The target is a Hint domain-containing protein from Acetivibrio clariflavus: MMHGKNSLKMATESIGLIKAGKANMLDDIASITRTQNGYEFVTTDGIIFKMIDDDIPAAAKSVVKSMSDSTDELMTCLKREPEALFELVEETKELDNTILYRLRDDTEIKIFKSDLTHEQIICSTIGCFTGDTLVTTKEGLKRIDEVKTGDYVLSKDVKSGESAYKKVNYVYIKNTNKLVQLIVGTEEINTTSSHLFFTDSGWWKSAKNIKVGDRIFTAEGELKEVTATRVVDLEEAVRIYNLNVDEFHTYFIGKQGLLIHNNVLLR

The starting design is an 84-residue minibinder: QSALETYADPEFAEALKKKFGDIFDPDDFGLTLPELADSVTAEKFLDFLKKNPDLDPDSNYILAQIVSQNDELYDVMDKFMKSR

The site centers on the target's strand residues L196, W203 and W204. Binder helix 5 lays Y61, A64 and V67 against this patch, and helix 6 adds Y74, M77 and M81 around W203. Binder F12 meets the target's tail, L265 to R267.

All structures and outcomes here come from computational prediction, not measurement. Each variant is made from the baseline, the best design so far.

## Variant 1

The edits are E to Q at position 11, which grazes target R267, and M to D at position 81, which rests on target W203. The result is predicted to bind far more loosely than the baseline, with no reliable pose. Aspartate is probably a poor substitute for methionine against an aromatic ring, though either edit could be responsible. Both are dropped.

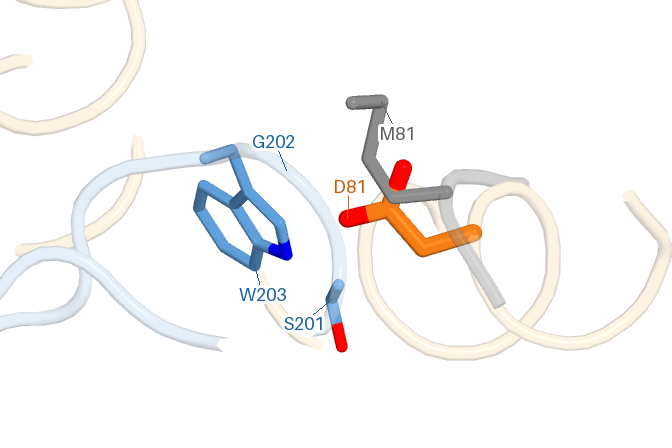
M to D at position 81 near target S201, G202 and W203, with the old side chain gray, the new one orange and target residues blue. Each close-up shows one of several predicted models, with close polar atoms joined by dashes; some don't hold up in repeat predictions, and the text doesn't count them.

## Variant 2

N to S at position 60 changes a residue that touches target W203 and hydrogen-bonds to the G202 backbone. S to H at position 68 changes one with a backbone hydrogen bond to target K208. Think of the pair as a predicted upgrade to binding, and the new baseline.

In a shifted pose, S60 stays on W203 and bonds to the W204 backbone. H68 keeps the K208 bond, adds one to target S206, and lies against S193, S194, S206 and K208. Its ring plausibly fills a polar patch beyond serine's reach, although neither edit is tested alone.

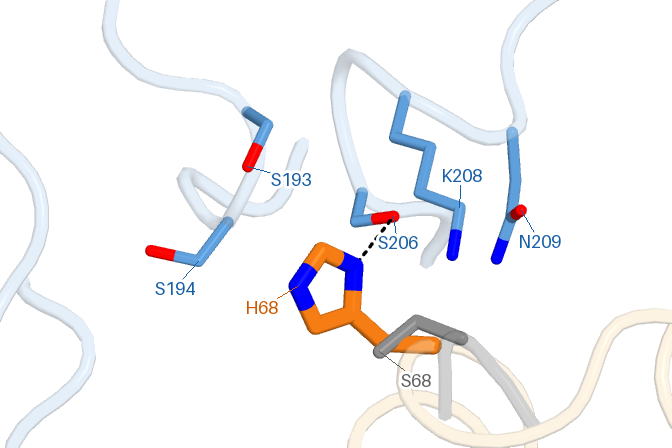
S to H at position 68, with target S193, S194, S206, K208 and N209.

## Variant 3

This variant has D to E at position 9, which brushes target L266 and R267, and T to S at position 32, which has no stable target contact. With these edits, predicted affinity is roughly preserved. E9 settles on R267 and S32 on target D96, but helix 5 loses contacts, so gains and losses may cancel. The baseline stays.

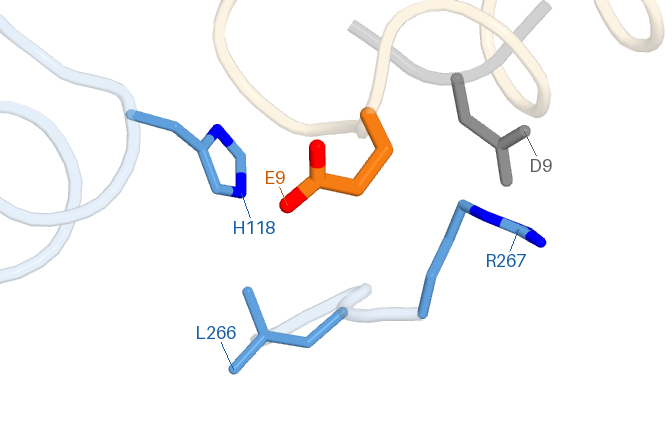
D to E at position 9, with target H118, L266 and R267.

## Variant 4

Y to K at position 74 replaces a ring that touches target W203, K205 and N209 and hydrogen-bonds to the last two. K to Y at position 82 replaces a marginal contact with target D214. The computed binder is much looser and has no dependable placement. Lysine at 74 likely forfeits the ring's packing while bringing positive charge near K205. Neither edit is kept.

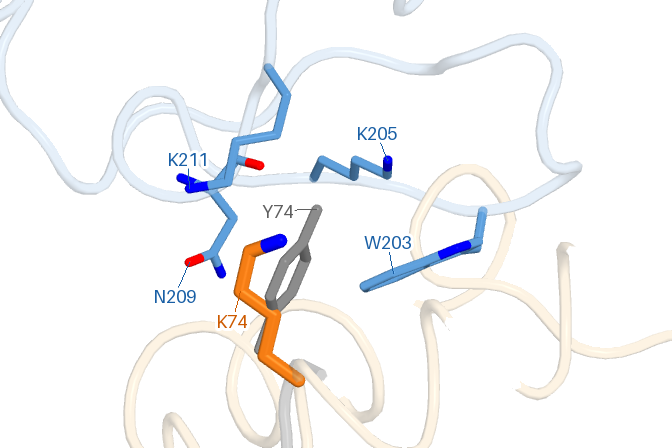
Y to K at position 74, with target W203, K205, N209 and K211.

## Variant 5

The edits are E to W at position 11, at the fringe of target R267, and A to I at position 64, which sits against target L196, W203 and W204. They amount to a large predicted downgrade, without a trustworthy pose, and are discarded. There may be room for little more than a methyl group at 64.

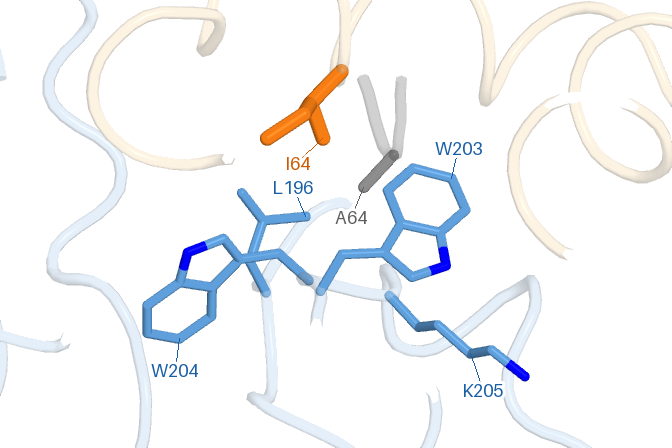
A to I at position 64, with target L196, W203, W204 and K205.

## Variant 6

A to V at position 3 and L to Q at position 33 change residues with no lasting hold on the target. Modelled affinity falls steeply, no clear pose emerges, and both are dropped. Contacts do not explain this; a polar residue at 33 might unsettle the binder's own fold.

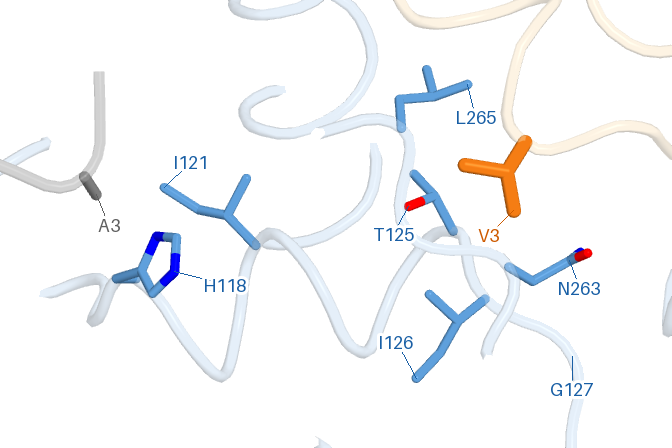
A to V at position 3, with target residues including I121, N263 and L265.

## Variant 7

L to K at position 4, which has no regular target partner, joins E to D at position 11, which skims target R267. This binder is expected to be far looser, with its placement unresolved, and is set aside. All three replacements of E11 accompany large losses, but each has a companion edit, and so faint a contact explains little.

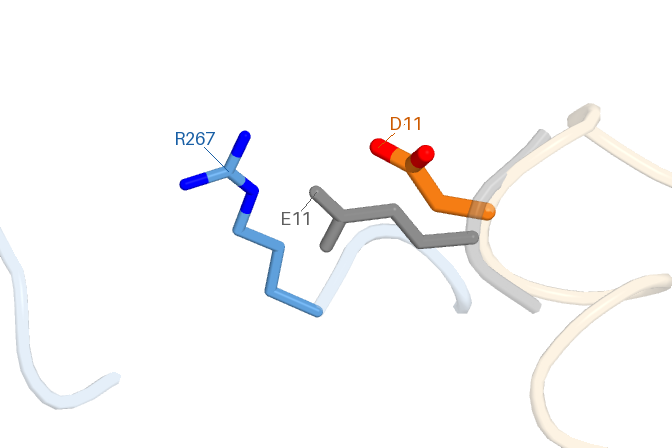
E to D at position 11, with target R267.

## Variant 8

The edits are D to N at position 28 and T to N at position 32, neither in steady contact with the target. Count them as a predicted upgrade; both enter the baseline.

The pose moves, and N32 hydrogen-bonds to target K113 and the D96 backbone, while N28 makes no stable contact. An amide reaches farther than threonine or serine and can both donate and accept hydrogen bonds, which may suit this spot. Removing the charge at 28 could also contribute.

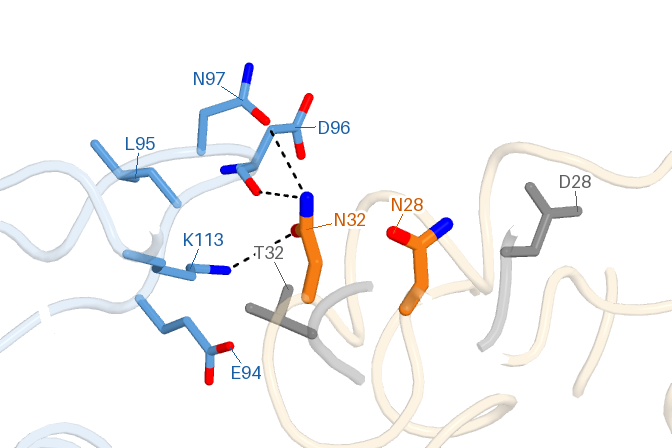
T to N at position 32 and D to N at position 28, with target E94 to N97 and K113.

## Variant 9

L to Y at position 33, now against target L265, comes with M to I at position 77, against target W203. Predicted affinity drops sharply, leaving no credible pose, and the baseline stands. Bulkier tyrosine and branched isoleucine may fit these hydrophobic contacts poorly.

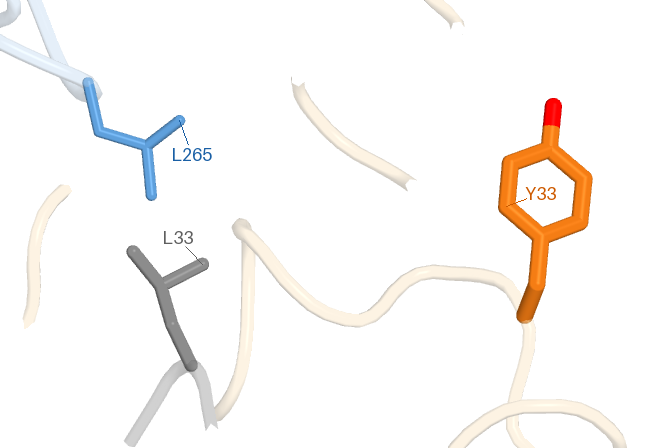
L to Y at position 33, with target L265.

## Variant 10

A to K at position 64 alters the contact with target L196 and W204. Y to F at position 74 alters a residue hydrogen-bonded to target K205 and the N209 backbone. The resulting binder is predicted to be much looser, has no settled pose and is dropped. Lysine probably crowds a tight hydrophobic spot, and phenylalanine lacks tyrosine's hydrogen-bonding hydroxyl.

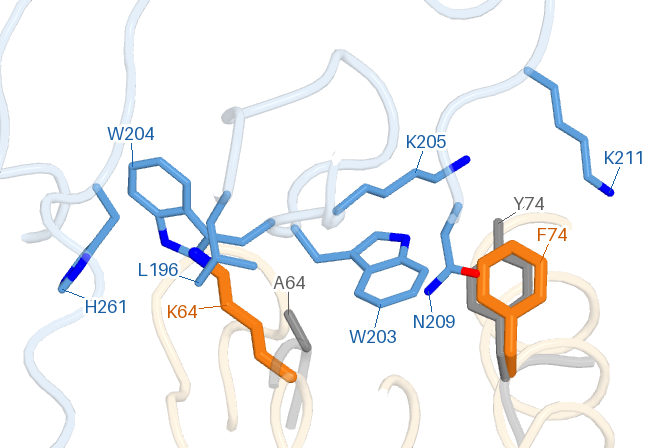
A to K at position 64 and Y to F at position 74, with target residues including L196, W204, K205 and N209.

## Variant 11

The edits are S to W at position 60, beside target W203, and Y to N at position 61, which contacts target L196, W204, H261 and L265 and hydrogen-bonds to the tail. This is a severe computed downgrade with no reliable pose, so neither stays. Asparagine likely cannot cover the ring's broad footprint, and tryptophan may be too large at 60.

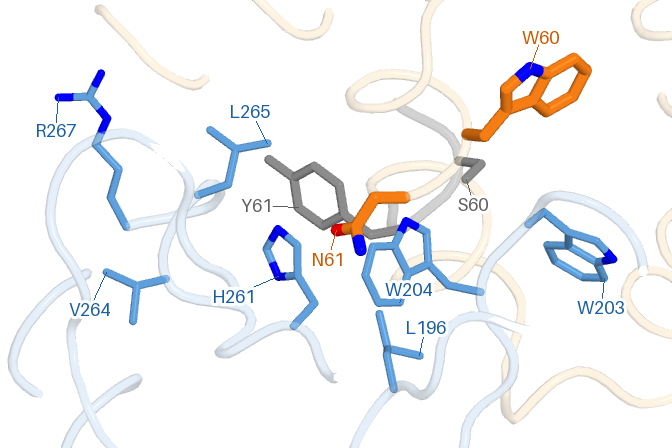
Y to N at position 61 and S to W at position 60, with target residues including L196, W203, W204 and H261.

## Variant 12

A to L at position 8 and L to A at position 16 change residues that touch target L266, the latter only lightly. Expected affinity falls a long way, and both are discarded. Neither new residue holds the target, and binder F12 and I62 leave its tail. The size changes may disturb the binder's internal packing.

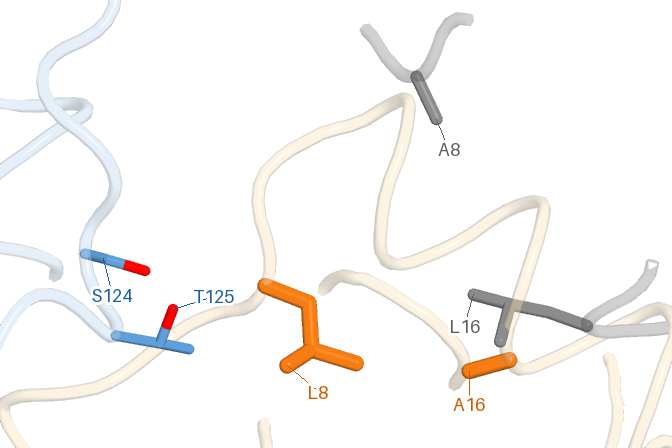
A to L at position 8 and L to A at position 16, with target S124 and T125.

## Variant 13

L to F at position 31 changes a residue grazing target E94, K113 and I121. D to E at position 71 lengthens one salt-bridged to target K208. The modelled binder is far looser and is not kept. The pose shifts and neither new residue has a stable contact, suggesting that the same charge may not be enough to preserve the bridge.

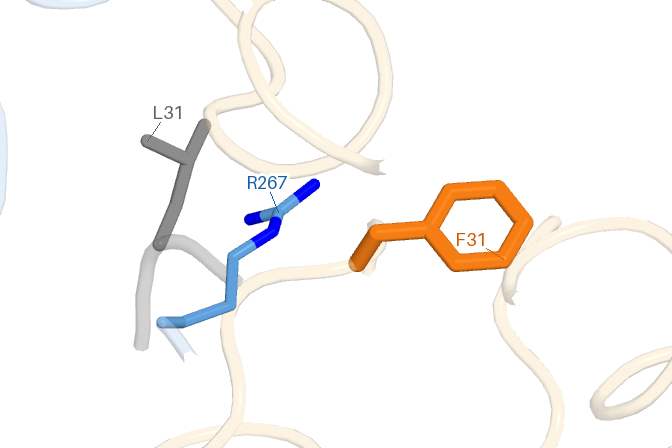
L to F at position 31, with target R267.

## Variant 14

D to E returns at position 9, whose backbone now bonds to that of target R267, alongside F to R at position 29, which brushes target L265 and L266. The pair is a major predicted downgrade and is dropped. Both residues lose contact as the pose changes. E9 was tolerated in variant 3, on an earlier baseline, so suspicion leans toward position 29.

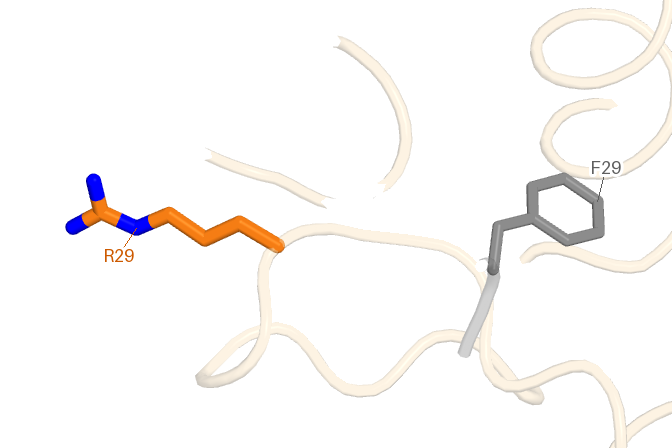
F to R at position 29, with no target residue close enough to draw.

## Variant 15

The edits are F to M at position 29, at the edge of target L265 and L266, and D to L at position 38, which has no steady contact. Computed affinity plunges, and the baseline is unchanged. Neither new residue engages the target, and binder F12 and I62 again release the tail. F29 may help hold the binder's shape.

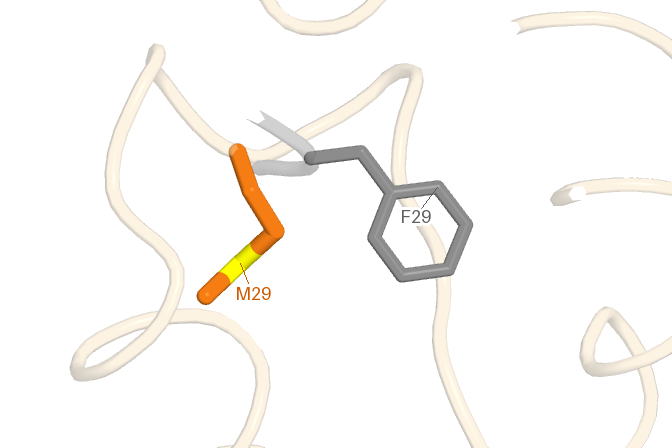
F to M at position 29, with no target residue near enough to show.

## Variant 16

A to I at position 3, which just reaches target L266, is paired with K to L at position 19, which has no regular contact. The result is predicted to bind more tightly and becomes the baseline.

In the rearranged pose, I3 lies against L266 and R267, with a backbone-to-backbone hydrogen bond to R267. Binder S2 and Y7 gain contacts, F12 leaves R267, and L19 stays unengaged. Extra hydrophobic reach at 3 plausibly helps, but the similar valine in variant 6 accompanied a large loss, so the companion edit or baseline probably matters.

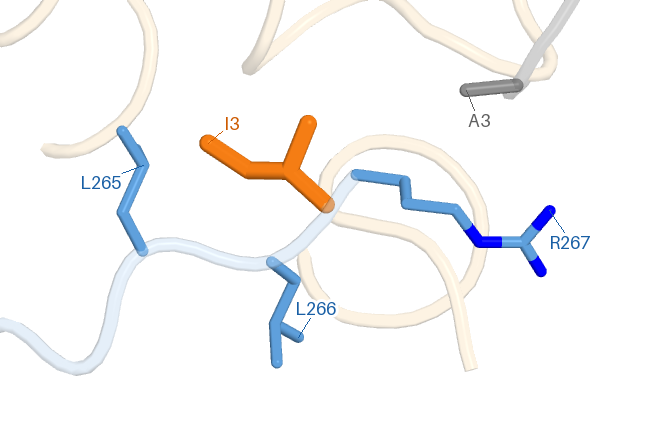
A to I at position 3, with target L265, L266 and R267.

## Variant 17

The edits are Q to N at position 1, which skims target L266 and R267, and M to R at position 81, on target W203. They are a large predicted downgrade and are dropped. R81 still touches W203 and bonds to the target S201 backbone, but N1 has no stable contact and binder S2 and I3 lose R267. That lost grip may outweigh the new bond.

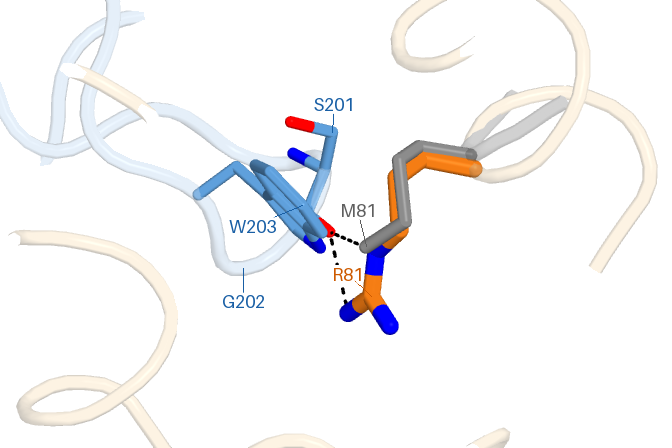
M to R at position 81, with target S201, G202 and W203.

## What the predictions favor

The best design is variant 16: QSILETYADPEFAEALKKLFGDIFDPDNFGLNLPELADSVTAEKFLDFLKKNPDLDPDSSYILAQIVHQNDELYDVMDKFMKSR

It carries I3, L19, N28, N32, S60 and H68, and is predicted to bind far better than the start, with a confidently modelled interface.

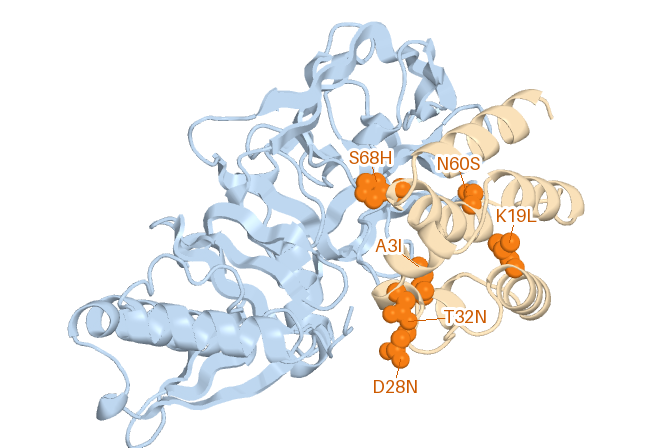
The final complex, with the target pale blue, the binder pale orange and side chains that differ from the start as orange spheres.

Because all edits come in pairs, preferences at single positions are inferences. The predictions favor hydrophobic cover for target L196, W203 and W204: an aromatic ring at binder position 61, alanine at 64, valine at 67, methionine at 77 and 81, and a small residue at 60. At the polar rim, they favor binder H68 against target S206, Y74 bonded to the N209 backbone, and aspartates at 58, 71 and 78 facing target K159, K208 and K205.

The target's tail is held by hydrophobic I3 and by backbone bonds from binder I3 and G30. N32 arrives with a predicted gain, but its hydrogen bonds are not among the final contacts.

The predictions argue against bulk at 60 or 64, charge at 81, and replacing Y61 or Y74. Binder E11, F29 and L33 also seem best left alone, despite making little target contact.